The surface this antibody covered was a short stretch of helix and loop on a glyoxalase from Cytophagia. It offered a mixture of chemistry, with exposed hydrophobic side chains lying close to a pair of acidic ones. The binder was an Fv, a heavy-chain and a light-chain variable domain, each numbered here sequentially along its own chain. None of these designs was made or tested, so the structures and outcomes alike are computed predictions.

Here is the target: MQNTLETSPAEQIQNELLRPILKSQNGLILALFRHYLTKHKFNFARSSPEDQSVFIDHTLKKDQKFKNLMIGIIVGHFSAAQWQRYAPHEEELNRRIATMLIKRIDSQKAQLMG

And here is the starting design: VH: QVQLVQSGAEVKKPGSSVKVSCKASGGTISQSAISWVRQAPGQGLEWMGWIFPFIRATNYAQKFQGRVIITADESSNTAYMELNSLKSEDTAVYYCAKRGQYDPTAKERELLYGLNIWGQGTMVTVSS VL: DIVLTQTPLSLPVSLGDQASISCRSSQSVLDSDGYSSVHWYLQKPGQSPKLLIYKVSNRASGVPDRFSGSGSGTDFTLKISRVEAEDLGVYFCSQPIGKLPLTFGAGTKLELK

A model of the two together, with the target as the first chain:
Amino acid sequence: MQNTLETSPAEQIQNELLRPILKSQNGLILALFRHYLTKHKFNFARSSPEDQSVFIDHTLKKDQKFKNLMIGIIVGHFSAAQWQRYAPHEEELNRRIATMLIKRIDSQKAQLMG
Amino acid sequence: QVQLVQSGAEVKKPGSSVKVSCKASGGTISQSAISWVRQAPGQGLEWMGWIFPFIRATNYAQKFQGRVIITADESSNTAYMELNSLKSEDTAVYYCAKRGQYDPTAKERELLYGLNIWGQGTMVTVSS
Amino acid sequence: DIVLTQTPLSLPVSLGDQASISCRSSQSVLDSDGYSSVHWYLQKPGQSPKLLIYKVSNRASGVPDRFSGSGSGTDFTLKISRVEAEDLGVYFCSQPIGKLPLTFGAGTKLELK
């Protein structure tokens, strides 16, 4: 069957802009999440992997101050032109950033056990 | 070891409500998700929802949305499941269950998966 | 919702028999390590369910080595090499965390002929 769907502008921006920034900022992303853990009395290291995943997902979706900080780090790497591409799709792209942050942190939970 | 002890059996009339308690000992209920699972006589297991008290999050199965309220009281280390507008098909054993915690002193980073700590069950019978 | 289909629903055996129970998921469900996975529970008569096998093939503490789990993708199997009386009960597969609602297979009743 034919492929009639184009890659959306949001998906293009995700692949071209967001993914490279997330990769380059991996160390900072983990450091910030580890710092978040030290500021909160959640015993992440003793939690099951399944509860750790629930905690990560909830944090990046519902703690608006932390979520906005993490999104700001990613968006802070944009040029003015890149910002102009991003801004019309901001709500969708912020959801994608949060999802990518969750997956990145969750896949590296072992590094947060210290 | 964490243990979960539930409140006793209840007999209810249709249209009423039931609130089942689940008290933890040997550890806090705050730091993990606590699930409620029911089993009608001769039937399988049906997940109803969970509460994760530390992050104040709840999640309910769609079938029970609007009828179930899951809460926790951290000071008494007790979770509760309230089911409203009871019908005869709500006759079941109701379990609370949770995941265990990783023990870093075991020299292995083996973590417990699935629901490995269960309460003893609370029979709720709904009949006229 | 993910549907877990267990077969058979009833498995009559004699003590010492091999037993094999199948669990098929309607879609792949990943565990915390990114692999398709299920957990297995045993519910003995009059008791709460008890975790038996986690992440396809890992025996929970105290589970004898006559129990083994295998599978990948959407197809998973629990085997008992030599059934003993304490193995009788209902076996459930369930999905790992990752997609809600959590679901269980309908159960397989392992019972004496």

At the start, heavy-chain CDR-H2 lay over the target's Phe42, Val54, Phe55 and His58. CDR-H3 followed the target from Arg46 to Asp51, where heavy-chain Arg99 made a salt bridge, and the light chain met the target's Pro49 and Glu50. Each trial was built on the best design so far, which I'll call the parent, and compared with it.

Trial 1 was heavy-chain G114S, in CDR-H3, and it was predicted to bind worse. Gly114 had just brushed the target's Glu50. Serine made no lasting contact, and heavy-chain Arg99 lost its packing against that glutamate. Glycine fits spaces and backbone shapes that other residues cannot, so even a small side chain may have disturbed the loop. The parent stayed.

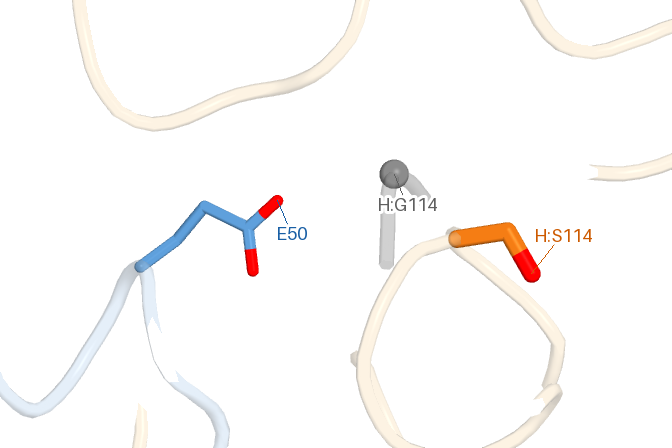
Heavy-chain G114S beside the target's Glu50, with the old side chain gray, the new one orange and target residues blue. The close-ups each come from a single predicted structure, whose polar contacts are dashed; only those that persist from model to model count as bonds in the text.

Trial 2 combined heavy-chain Q31N, Y113F and G114S with light-chain I97Q, and it ranked lower. In CDR-H1, the shorter Asn31 still met the target's Phe42 but lost glutamine's hydrogen bond to the backbone of the target's Asn43. Heavy-chain Phe113 kept the contact with the target's Pro49, while Gln97 in CDR-L3 only grazed the target's Glu50, where isoleucine had rested. New light-chain contacts elsewhere did not rescue the design. G114S had already done poorly alone, so I can't say what the other substitutions cost, and none was kept.

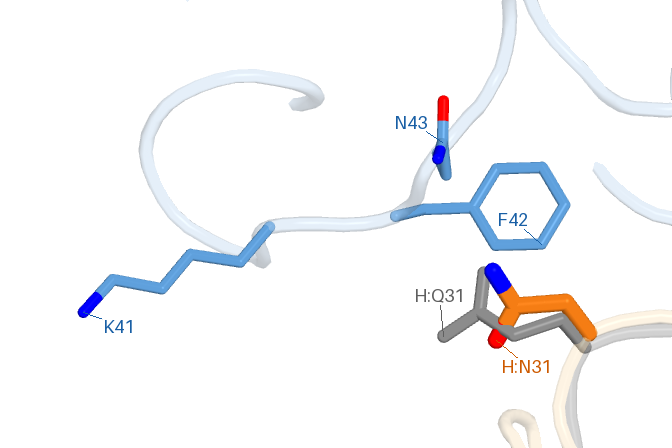
Heavy-chain Q31N with the target's Lys41, Phe42 and Asn43.

Trial 3 made four heavy-chain substitutions, S32G, F52M, R99L and Y113F, and the result was far less likely to bind, by the model. No reliable placement on the target emerged, leaving only the old contacts to reason from. Ser32 had been at the fringe of the target's Asp51, and Tyr113 against its Pro49. Phe52 had spanned the target's Phe42, Asp51 and Val54, and Arg99 had supplied the salt bridge. Losing both an aromatic ring and a charge partner is a plausible cause, though no single substitution can be blamed. All were dropped.

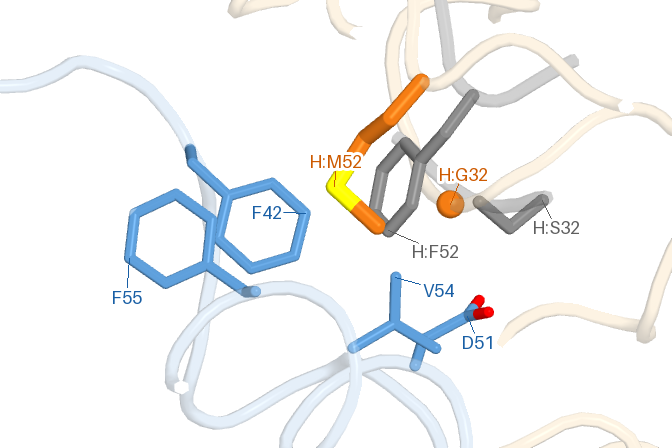
Heavy-chain F52M and S32G with the target's Phe42, Asp51, Val54 and Phe55.

In trial 4, heavy-chain S32Q, A57L and R109K came with light-chain I97F, and the design was expected to be a weaker binder. Gln32 made fuller contact with the target's Asp51 than serine had. Leu57, in CDR-H2, only skimmed the target's Val54 and His58, and position 109 in CDR-H3 remained out of contact. Light-chain Phe97 lay against the target's Glu50, as isoleucine had. These contacts don't explain the decline, and the parent was unchanged.

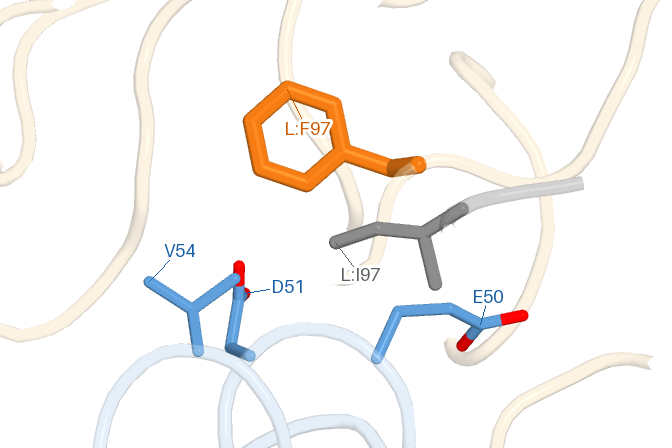
Light-chain I97F with the target's Glu50, Asp51 and Val54.

Trial 5, heavy-chain F54L in CDR-H2, was predicted to bind better. Phenylalanine had touched the target's Lys41, Phe42 and Phe55, whereas leucine kept only Phe42. But its neighbours gained: heavy-chain Phe52 now reached the target's Phe55, and heavy-chain Ala57 settled against the target's His58. My reading is that a smaller hydrophobic side chain let the whole loop sit more snugly. This design became the parent.

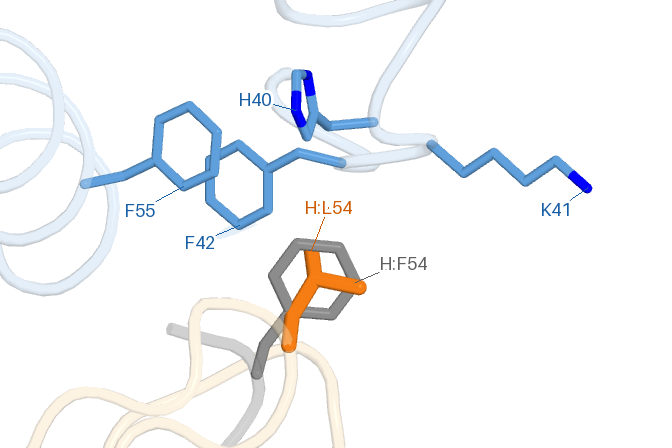
Heavy-chain F54L with the target's His40, Lys41, Phe42 and Phe55.

Trial 6 was heavy-chain F52P, in the same loop, and it ranked far lower. Phe52 had been nestled among the target's Phe42, Asp51, Val54 and Phe55, and with proline the complex could not be modelled with confidence. Proline removes the broad ring and also constrains the backbone, and either could have undone this mostly hydrophobic fit. Phenylalanine stayed.

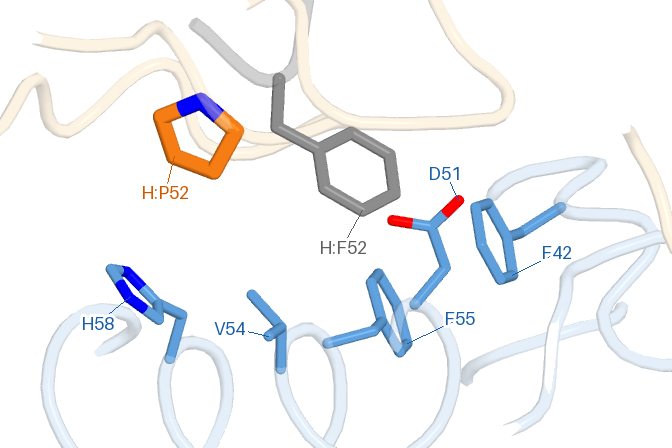
Heavy-chain F52P with the target's Phe42, Asp51, Val54, Phe55 and His58.

With trial 7, light-chain A60F in CDR-L2, the design was more likely to bind, by the model. Neither alanine nor phenylalanine had a persistent contact with the target, so the interface offers no explanation. An indirect effect within the antibody is possible, but that is conjecture. The substitution was carried forward into the new parent.

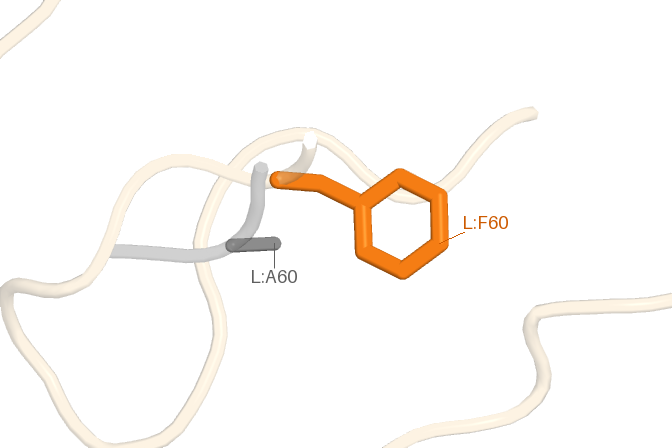
Light-chain A60F, with no target residue near enough to be drawn.

Trial 8, light-chain K99Y in CDR-L3, ranked about level with the parent. Tyrosine lay against the target's Asp57 much as lysine had, which suggests the positive charge mattered little. Elsewhere, light-chain Ser32 gained contacts with the target's Asp106 and Lys109, and light-chain His39 a hydrogen bond to its Glu50. Meanwhile, hydrogen bonds from the heavy-chain Ile55 backbone to the target's His58 and from heavy-chain Arg99 to the target's Ser48 disappeared. Gains and losses may have cancelled, and the parent was retained.

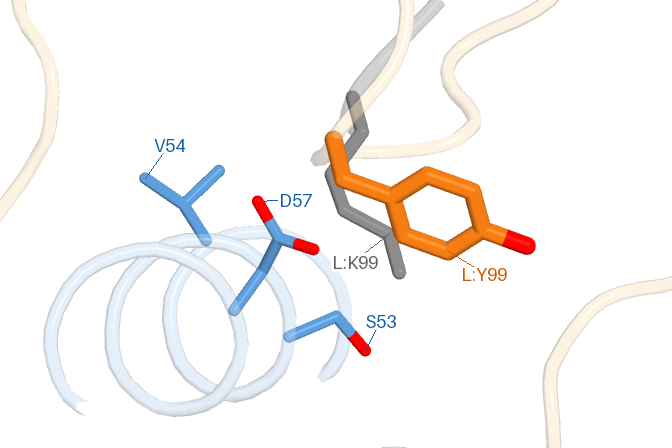
Light-chain K99Y with the target's Ser53, Val54 and Asp57.

Trial 9 introduced heavy-chain P104R in CDR-H3 and gave what was expected to be a weaker binder. Proline had lightly touched the target's Arg46. Arginine found no stable partner, and the heavy-chain Ile55 backbone lost its hydrogen bond to the target's His58. A positive charge near the target's arginine may have been unwelcome, or the loop may have needed proline's stiffness. The substitution was not kept.

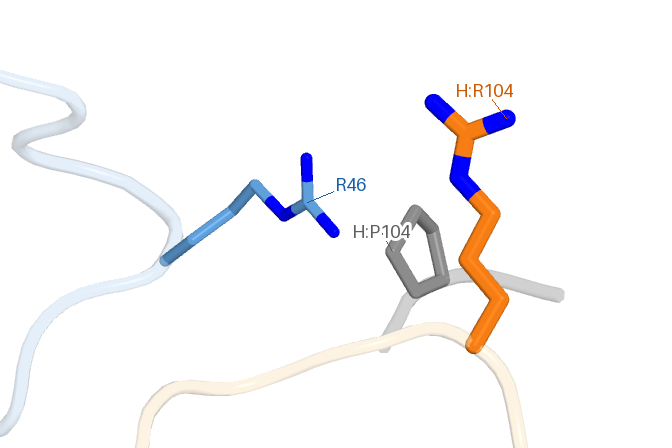
Heavy-chain P104R with the target's Arg46.

Trial 10, light-chain K99G, left predicted binding about the same. Glycine gave up most of lysine's contact with the target's Asp57. The hydrogen bonds lost in trial 8 went again, while the heavy-chain Gly114 backbone and light-chain His39 gained bonds to the target's Glu50, and light-chain Ser32 met its Asp106. With lysine, tyrosine and glycine faring alike, this side chain seemed to contribute little. The parent stood.

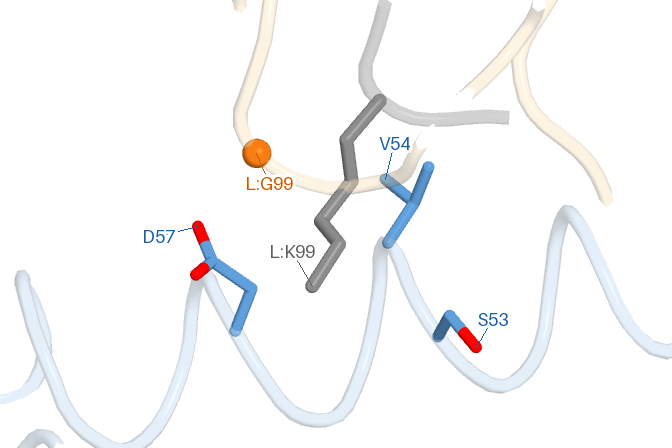
Light-chain K99G with the target's Ser53, Val54 and Asp57.

Trial 11 was heavy-chain I55D, in CDR-H2, and it was predicted to bind far worse. Isoleucine had covered the target's Phe55 and His58, with a backbone hydrogen bond to the histidine. The aspartate variant had no dependable bound structure. Since that bond had vanished in other trials with little consequence, the likelier problem was replacing a hydrophobic side chain with a charge against an aromatic surface. Isoleucine remained.

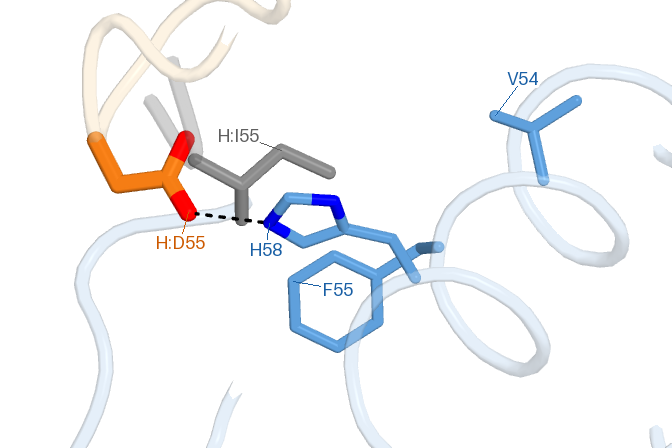
Heavy-chain I55D with the target's Val54, Phe55 and His58.

Trial 12 brought together heavy-chain G100S, D103E, L111K and L112Y, all in CDR-H3, and it ranked higher. Ser100 came into light contact with the target's Ser48, and Glu103, like the aspartate before it, stayed clear. Lys111 reached the target's Pro49, which leucine had not, probably using the hydrocarbon part of its long side chain. Tyr112 only grazed the target's Ser48 and Pro49, where leucine had rested on Ser48.

Around them, heavy-chain Arg99 gained packing with the target's Asp51, heavy-chain Tyr113 met the target's Glu50, and the heavy-chain Gly114 backbone bonded to that glutamate. The hydrogen bonds lost in trial 8 were again absent. The loop seemed to fit the acidic pair better, but the credit belongs to the group, and all four substitutions entered the new parent.

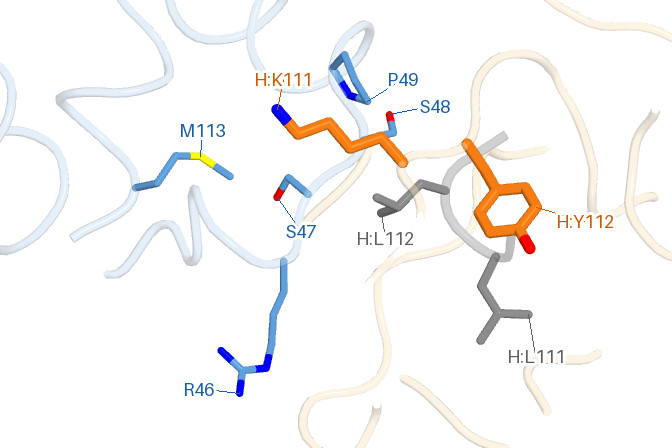
Heavy-chain L112Y and L111K with the target's Arg46, Ser47, Ser48, Pro49 and Met113.

Trial 13, light-chain S37Y in CDR-L1, was expected to be about as strong a binder as the parent. Serine had been marginal to the target's Glu50, while tyrosine lay against both Pro49 and Glu50. Light-chain Asp31 and Asp33 met the target's Lys109, the former through a salt bridge, though Asp31 also approached the like charge of the target's Asp106. Heavy-chain Arg99, Lys111 and Tyr113 each lost some packing. The ring apparently traded heavy-chain contacts for light-chain ones, and it was not adopted.

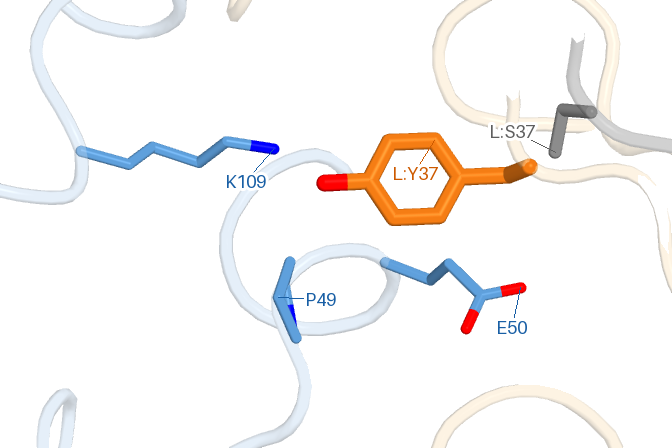
Light-chain S37Y with the target's Pro49, Glu50 and Lys109.

Trial 14 was light-chain P101T, in CDR-L3, and its ranking was essentially unchanged. Neither residue engaged the target consistently. Light-chain Leu100 gained contact with the target's Asp57, while heavy-chain Arg99 lost packing with the target's Asp51 and light-chain Pro96 with its Glu50. The parent stayed.

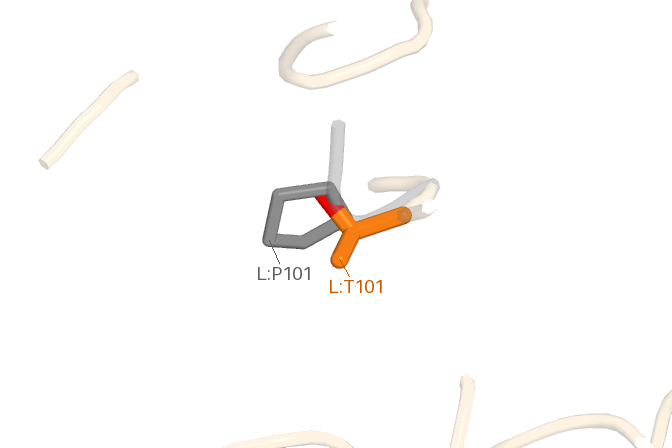
Light-chain P101T, with no target residue near enough to be drawn.

The best design overall was therefore the one from trial 12, carrying heavy-chain F54L, G100S, D103E, L111K and L112Y with light-chain A60F. It was predicted to bind far better than the start, with a confidently modelled interface.

Here is its sequence: VH: QVQLVQSGAEVKKPGSSVKVSCKASGGTISQSAISWVRQAPGQGLEWMGWIFPLIRATNYAQKFQGRVIITADESSNTAYMELNSLKSEDTAVYYCAKRSQYEPTAKEREKYYGLNIWGQGTMVTVSS VL: DIVLTQTPLSLPVSLGDQASISCRSSQSVLDSDGYSSVHWYLQKPGQSPKLLIYKVSNRFSGVPDRFSGSGSGTDFTLKISRVEAEDLGVYFCSQPIGKLPLTFGAGTKLELK

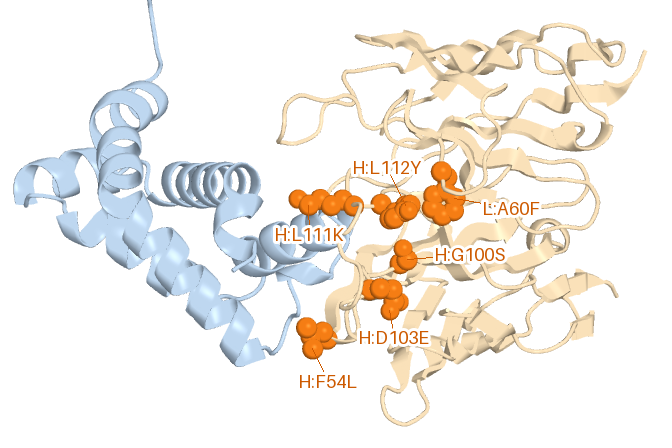
The whole final complex, with the target pale blue, the binder pale orange and side chains that differ from the start as orange spheres.

So what did this target want? Over its Phe42, Val54, Phe55 and His58, the predictions favored a close hydrophobic fit from the heavy chain: aromatic Trp50 and Phe52, leucine rather than phenylalanine at 54, and isoleucine at 55. Beside that patch, heavy-chain Gln31 bonded to the target's backbone at Lys41 and Asn43, though its importance was never isolated.

At the target's Glu50 and Asp51, the favored design offered a positive charge and hydrogen-bond donors. Heavy-chain Arg99 bridged both acids, supported by the backbones of heavy-chain Ala33 and Gly114 and by light-chain His39. Heavy-chain Gln101, Tyr102 and Pro104 lay along the target's Arg46, and heavy-chain Lys111 and Tyr113 covered its Pro49. Light-chain Phe60 was favored for no evident reason, while light-chain positions 37, 99 and 101 tolerated the substitutions tried.

The predictions argued most strongly against proline at heavy-chain 52 and aspartate at 55, and also against arginine at 104 and serine at 114. Above all, they favored keeping CDR-H2 hydrophobic where it met the target and CDR-H3 fitted to the acidic pair, and judging a substitution by what its neighbours gained or lost as well as by its own contacts.